# Reading a nanobody interface one substitution at a time

## The target and the starting design

The target is a transcription elongation factor GreA/GreB C-terminal domain-containing protein from Candidatus Wildermuthbacteria. Gre factors help stalled RNA polymerase resume transcription.

Target sequence: MEKVDNYTQNQSPVVDIGVKIEIEVNGEPQIWEIVGPGKSDILNGKISCTAPLIQCLLGRKRGEVVDSRIVGRSIKVTIRDILFSSGNMD

The binder is a nanobody, a single antibody domain that binds mainly through three loops, CDR1 to CDR3. Residues are numbered sequentially along each chain, not by an antibody scheme.

Starting design: QVQLVESGGGLVQAGGSLRLSCAASGSSIRFYSMGWYRQAPGKERELVAAIDSAGVVIYYADSVKGRFTISRDNAKNTVYLQMNSLKPEDTAVYYCAASRLGSPTIYWGQGTQVTVSS

In silico complex, binder last:
Amino acid sequence: MEKVDNYTQNQSPVVDIGVKIEIEVNGEPQIWEIVGPGKSDILNGKISCTAPLIQCLLGRKRGEVVDSRIVGRSIKVTIRDILFSSGNMD
Amino acid sequence: QVQLVESGGGLVQAGGSLRLSCAASGSSIRFYSMGWYRQAPGKERELVAAIDSAGVVIYYADSVKGRFTISRDNAKNTVYLQMNSLKPEDTAVYYCAASRLGSPTIYWGQGTQVTVSS
Repeated sequence: MEKVDNYTQNQSPVVDIGVKIEIEVNGEPQIWEIVGPGKSDILNGKISCTAPLIQCLLGRKRGEVVDSRIVGRSIKVTIRDILFSSGNMD
Repeated sequence: QVQLVESGGGLVQAGGSLRLSCAASGSSIRFYSMGWYRQAPGKERELVAAIDSAGVVIYYADSVKGRFTISRDNAKNTVYLQMNSLKPEDTAVYYCAASRLGSPTIYWGQGTQVTVSS
């Protein structure tokens, strides 16, 4: 049985399912909780890991800047912070 | 606070098109994620389409993909739902909704009836 605290607590957080991200999209702030496929709830701040915005950020760390083209638009995304949104064992 | 007023609903034959509009006042929609929900008689309200404040996160329910298009025009403070290839099962009251960063509150319009006849 693997210990959760050995690896999760010893590594810098990355953009992934189960985190809350604080980002800037073309300079405007957004906050998203990243959820699994089919579980988006955009008006409640929940975005699927399959969304193009999240796909371009998966695995990246706080402070990274990503340039991407989404929905025919050039965007610059700055990752300002990554926070766990769930409790210890959730 | 943002106030939302829907328009553009009505009666249409199956296969037809309608364009719903949601005019916002009291605040700029630039700061809001916007959505369209619908509620048919005897059913729960369901999210149909949504678009984030930047216009780069867009959601559609599987039942409307390829037929409905959400868009926003921040200069006119208005959100649209273009509904093509309408089916009788699209019959519902359609509601505009808005949500802002840092608030759990969702703001709702009064709704507009869409009726699709066979």

Every structure and binding effect here is a computed estimate, not a measurement, and only experiments could confirm it.

In the starting model, CDR2 lies at the centre. Binder V57 sits among target W32, I42, I47 and L53, A50 touches I42, and V56 and I58 reach I70 and V71. D52 and S53 both hydrogen-bond to target Q30, and D52 also lies against W32. A54 touches V25, and its backbone hydrogen-bonds to R73. In CDR1, R30 forms a salt bridge with target E28. In CDR3, S99 and I106 meet target L43, while L101 rests on P29 and I31. The site is thus largely greasy, with a few polar anchor points.

Each variant below is compared with the incumbent, the best design so far.

## 1. S103G

This substitution in CDR3 replaces a small polar serine with glycine, which has no side chain. The predicted effect is positive, and the variant becomes the incumbent. S103 has no lasting contact with the target, and G103 only grazes target L43. The contacts do not explain the gain.

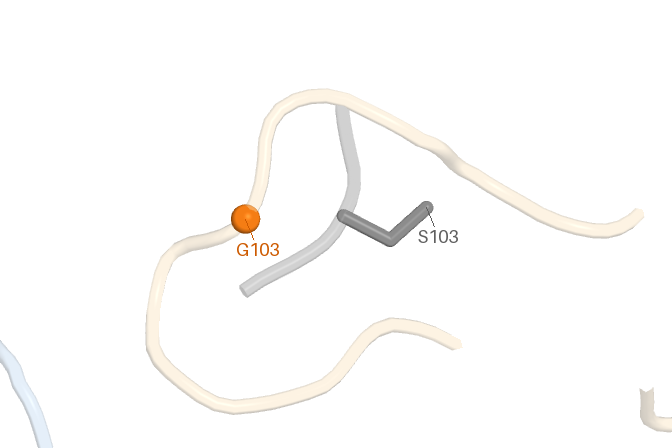
Close-up of S103G, with the old side chain gray and the new one orange; no target residue (blue) is close enough to be drawn. Dashes in these pictures mark polar contacts in a single prediction; the text follows the consensus of the predictions, so the two can differ.

## 2. D52T

In CDR2, a charged aspartate gives way to a neutral threonine. The predicted effect is strongly negative, so the incumbent stays. D52 hydrogen-bonds to target Q30 and lies against W32; for T52 the model gives no reliable placement. Losing the acidic group probably costs the link to Q30.

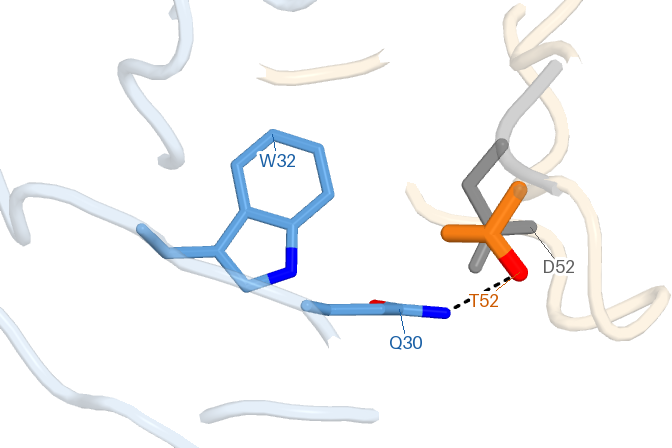
Close-up of D52T, with target residues Q30 and W32.

## 3. S33N, A54V, L101I

One substitution falls in each loop: S33N in CDR1, A54V in CDR2 and L101I in CDR3. Together they have a positive predicted effect, and all three are carried forward. S33 only brushes W32, I42 and L43, whereas N33 hydrogen-bonds to the backbone of target I42 and rests on that residue. V54 keeps its backbone hydrogen bond to R73 and its contact with V25, and adds one with E28. I101 moves from P29 and I31 to Q30, and V56 loses I70. The larger side chains at 33 and 54 may fill space better, but the three shares cannot be separated.

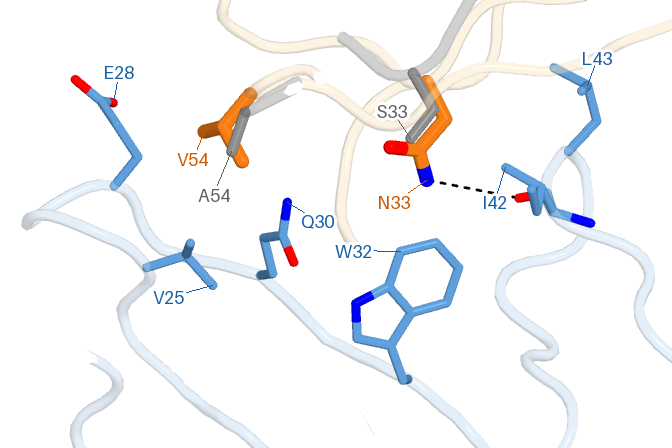
Close-up of A54V and S33N, with target residues V25, E28, Q30, W32, I42 and L43.

## 4. R30Y, M34T, G55W

Two CDR1 substitutions, R30Y and M34T, join G55W in CDR2. The predicted effect is negative, and the incumbent is kept. Y30 still touches E28 and hydrogen-bonds to it, but a neutral tyrosine cannot replace arginine's salt bridge, which may be part of the loss. T34, like M34, barely reaches L43. W55 gains a backbone hydrogen bond to R73, and F31, V54 and V56 pick up contacts with P29, Q30 and V25, while I101 loses Q30. Added contacts do not guarantee a better prediction.

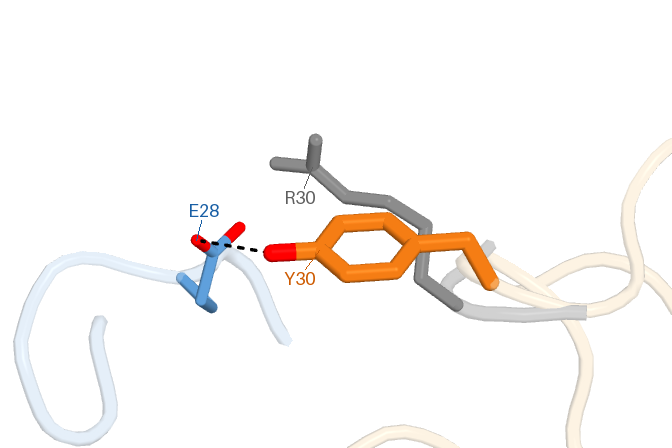
Close-up of R30Y, with target residue E28.

## 5. S28T, I29S, V54P

S28T and I29S change CDR1, and V54P puts a proline into CDR2. For this variant the predicted effect is strongly negative; nothing is carried forward. Positions 28 and 29 have no steady target contact before or after. V54 touches V25 and E28, with its backbone bonded to R73; P54 touches only Q30. Proline's backbone has no N–H to offer, which may matter here, though the three substitutions came together. New contacts from V57 to W32 and from Y59 to I42 do not make up the difference.

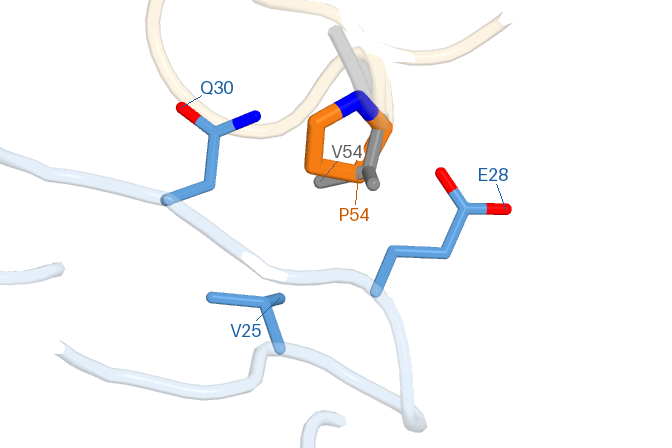
Close-up of V54P, with target residues V25, E28 and Q30.

## 6. R30G, A98V, S99Y

R30G strips a CDR1 side chain away, while A98V and S99Y enlarge two neighbours in CDR3. The predicted effect comes out strongly negative, leaving the incumbent in place. None of the new residues is placed reliably. Before the change, R30 pairs with target E28, S99 touches L43 and hydrogen-bonds to its backbone, and A98 only grazes L43. Glycine certainly cannot form the salt bridge, but the model cannot divide the blame.

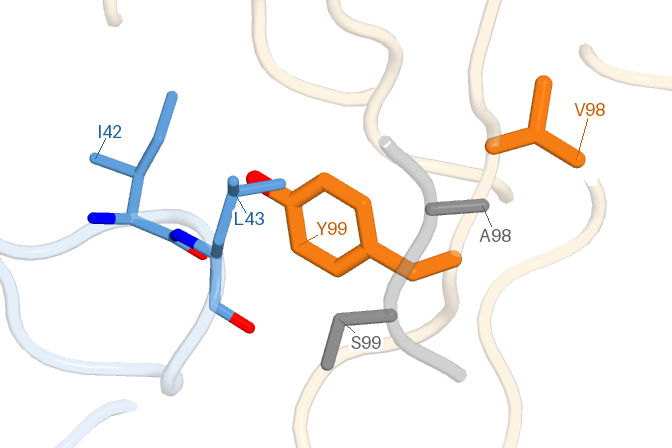
Close-up of S99Y and A98V, with target residues I42 and L43.

## 7. N33W, M34F, I101F

Three larger aromatic side chains enter together, at 33 and 34 in CDR1 and at 101 in CDR3. Again the predicted effect is strongly negative, and the incumbent survives. N33 had held the backbone of target I42, I101 had touched Q30, and M34 had barely reached L43. No trustworthy pose replaces these contacts. The added bulk may be too much for the space, though which ring matters most is unknown.

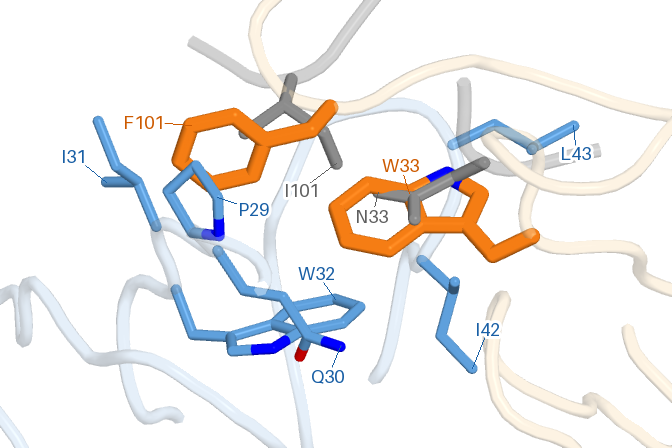
Close-up of N33W and I101F, with target residues P29, Q30, I31, W32, I42 and L43.

## 8. I58L, G102Y, I106V

I58L in CDR2 and I106V in CDR3 trade one greasy side chain for another, while G102Y adds a large ring to CDR3. This combination has a strongly negative predicted effect and is set aside. In the incumbent, I58 and G102 lightly touch target I42 and I31, and I106 rests on L43. All three replacements lack a dependable pose. G102Y is the largest change in size and a plausible culprit, but it was not tested alone.

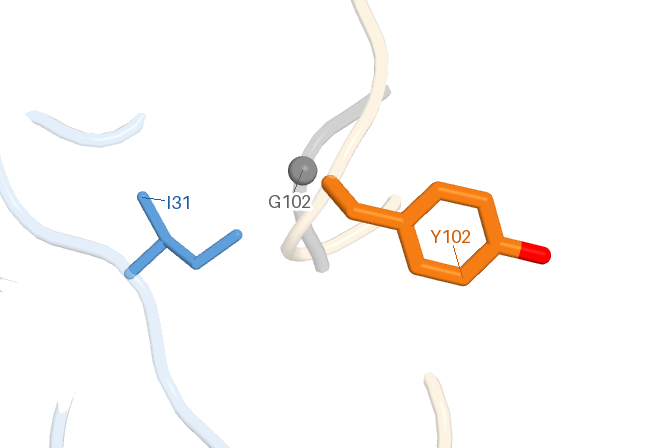
Close-up of G102Y laid onto the earlier design's pose, with target residue I31.

## 9. I106Y

This single CDR3 substitution swaps a greasy isoleucine for tyrosine, which is aromatic and carries a hydroxyl. The predicted effect is close to neutral, and the incumbent stays. Y106 keeps the contact with target L43 and adds contact and a hydrogen bond with N44. Meanwhile, the binder's framework residue Y37 lets go of L43, which may offset the gain.

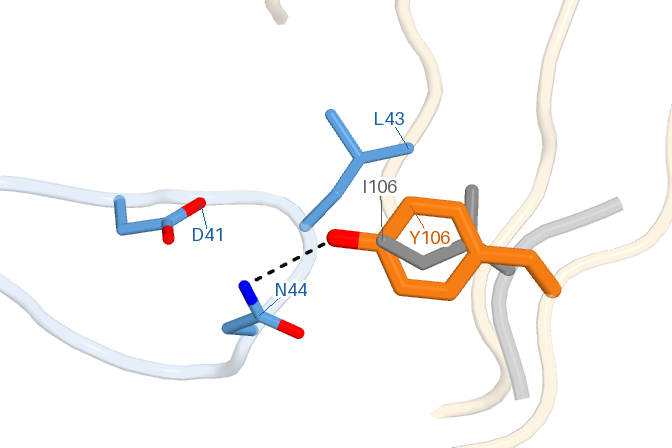
Close-up of I106Y, with target residues D41, L43 and N44.

## 10. A50E, A98V, S99A

A50E brings a negative charge into CDR2, while A98V and S99A adjust CDR3. Overall, the predicted effect is roughly nil, so the incumbent is unchanged. E50 still touches target I42 and hydrogen-bonds to the backbone of I42 and L43, but it sits near D41, another acid. That repulsion may cancel some of the benefit. A99 still touches L43 but loses the hydrogen bond S99 made to its backbone, and V98 grazes L43 as A98 did.

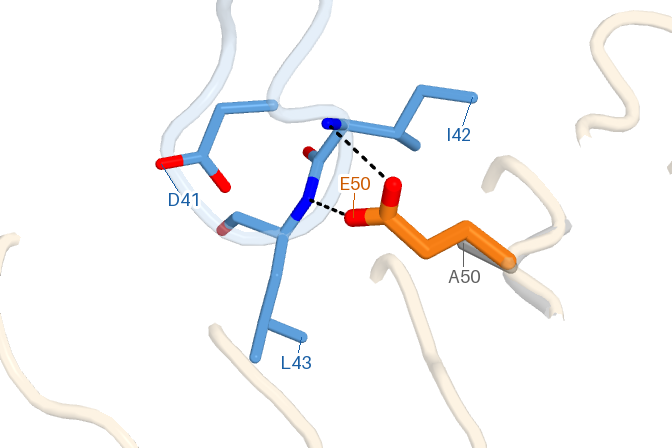
Close-up of A50E, with target residues D41, I42 and L43.

## 11. N33H, S99K, I106Y

N33H changes CDR1; S99K and I106Y change CDR3. The predicted effect is positive, and all three substitutions enter the new incumbent. H33 gives up N33's hydrogen bond to the I42 backbone but spreads across target W32, I42 and L43. K99 and Y106 both touch L43 and hydrogen-bond to N44. V57 gains W32, while Y37 loses L43. Histidine's aromatic ring probably suits W32, though I106Y was neutral alone and the other two were not isolated.

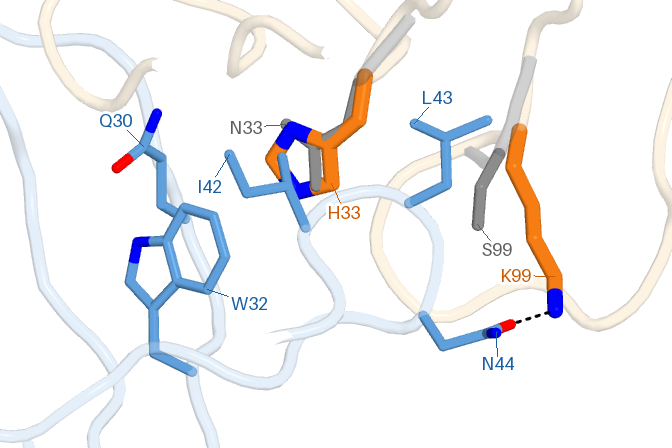
Close-up of N33H and S99K, with target residues Q30, W32, I42, L43 and N44.

## 12. K99W

Here the new CDR3 lysine alone becomes tryptophan. The predicted effect is strongly negative, and K99 remains. Lysine touches target L43 and hydrogen-bonds to N44; W99 has no convincing pose. A bulky, rigid ring is probably a poor substitute for a slender, charged chain here.

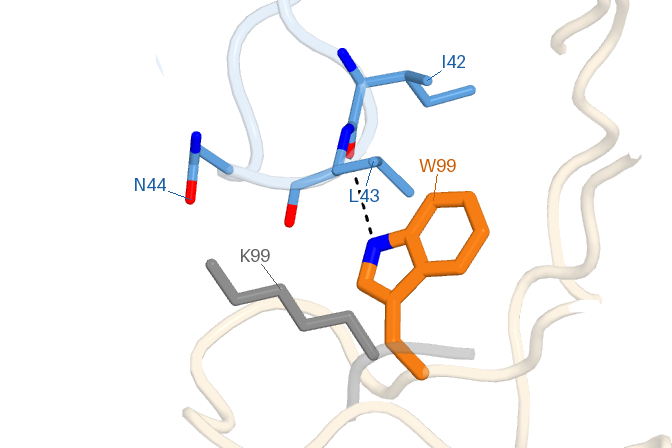
Close-up of K99W, with target residues I42, L43 and N44.

## 13. R30W, G35D, D52Y

R30W and G35D alter CDR1, and D52Y alters CDR2. The variant falls well short of the incumbent, with a strongly negative predicted effect. R30 had paired with target E28, and D52 had bonded to Q30 beside W32; G35 only grazed L43. None of the replacements is placed with confidence. Both R30W and D52Y remove a charge that served a polar contact, a likely contributor to the loss.

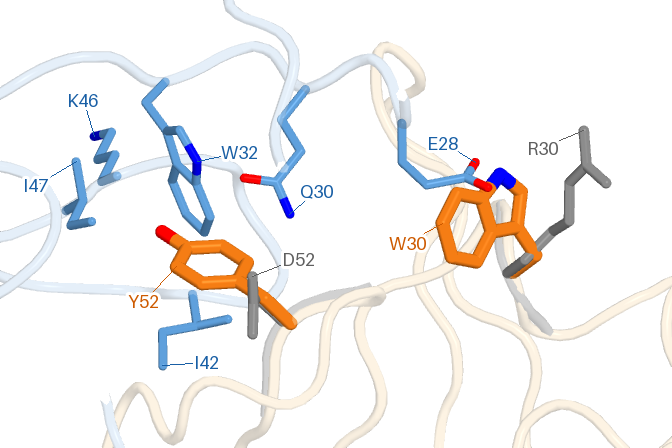
Close-up of D52Y and R30W laid onto the earlier design's pose, with target residues E28, Q30, W32, I42, K46 and I47.

## 14. H33V

One CDR1 substitution replaces histidine with the smaller, purely greasy valine. The predicted effect is strongly negative, and H33 stays. V33 still touches target I42 and L43 but loses W32, even as framework residue L47 gains L43. Valine has no aromatic ring to set against W32, which probably explains part of the drop.

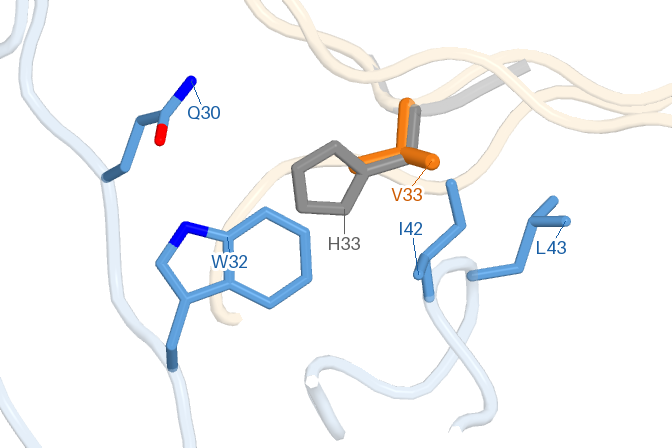
Close-up of H33V, with target residues Q30, W32, I42 and L43.

## 15. H33Q, G35A, V54F

H33Q and G35A fall in CDR1, V54F in CDR2. Once more the predicted effect is strongly negative, and the incumbent holds. H33 had covered W32, I42 and L43, and V54 had touched V25 and E28 while its backbone held R73. The new residues have no reliable pose. Phenylalanine may be too large at 54, but the combination hides each share.

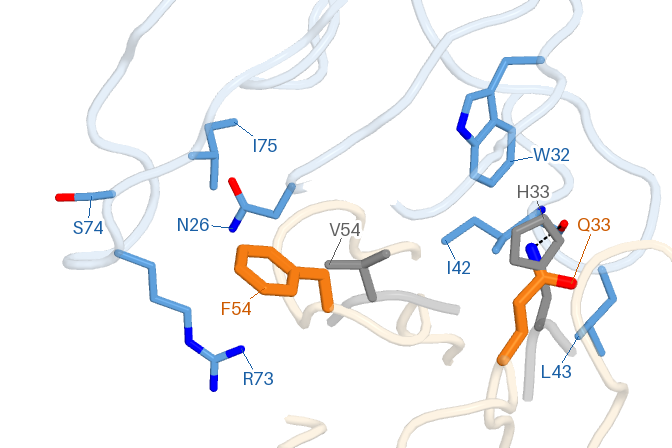
Close-up of V54F and H33Q, with target residues N26, W32, I42, L43, R73, S74 and I75.

## 16. H33K, I58T, Y106I

H33K changes CDR1, I58T changes CDR2, and Y106I returns a CDR3 position to its original isoleucine. The predicted effect is strongly negative, so the incumbent is retained. K33 gains a salt bridge with target D90 and a hydrogen bond to the L43 backbone, but loses W32. I106 has no steady contact, so Y106's links to L43 and N44 disappear. T58 grazes I42 as I58 did, while Y37 and Y59 gain L43 and I42. Losing the aromatic contact with W32 may outweigh the new charge pair.

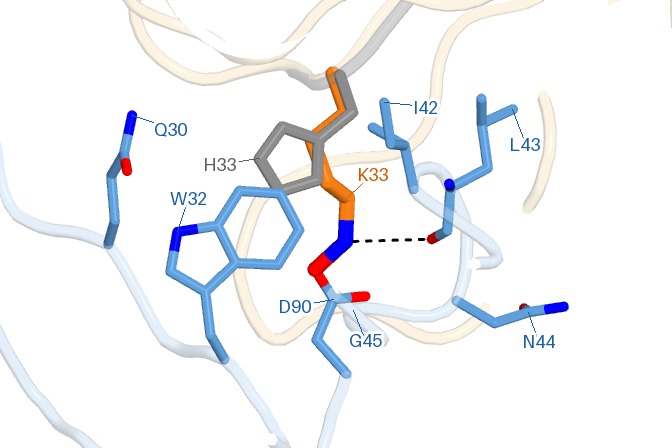
Close-up of H33K, with target residues Q30, W32, I42, L43, N44, G45 and D90.

## The final design

The best design overall is the variant from section 11, which also carries the substitutions from sections 1 and 3. Against the starting design, its predicted effect is strongly positive.

Final design: QVQLVESGGGLVQAGGSLRLSCAASGSSIRFYHMGWYRQAPGKERELVAAIDSVGVVIYYADSVKGRFTISRDNAKNTVYLQMNSLKPEDTAVYYCAAKRIGGPTYYWGQGTQVTVSS

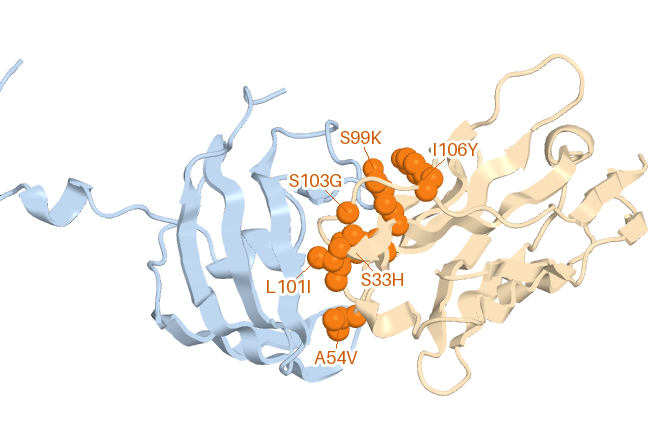
The whole final complex, with the target pale blue, the binder pale orange and the side chains that differ from the start shown as orange spheres.

## What this target wants from a binder

The predictions favor a snug, mostly greasy CDR2 framed by well-placed polar groups. Position 52 wants aspartate, facing target Q30 and W32: threonine alone was strongly unfavorable, and tyrosine failed in a combination. Position 54 favors a mid-sized greasy residue such as valine, near V25 and E28; proline and phenylalanine both sat in failing combinations. V57, never varied, fills the greasy pocket around W32, I42, I47 and L53.

In CDR1, position 30 favors a positive charge opposite E28, since every variant without arginine did worse, though always alongside other changes. Position 33 favors histidine, which reaches W32, I42 and L43. Valine alone was much worse, and tryptophan, glutamine and lysine failed in company.

In CDR3, position 99 favors a slender side chain, with lysine reaching L43 and N44. Tryptophan alone was strongly unfavorable, and tyrosine failed in a combination. Tyrosine at 106 can serve the same two target residues, but its benefit appears only alongside other changes. Glycine at 103 helps for reasons the contacts do not show.

What to avoid is oversized rings in tight places, the loss of charges that meet E28 or Q30, and acids near D41 that must earn back their repulsion. Above all, a new contact is not a gain in itself: several variants added some and were still predicted to bind less well.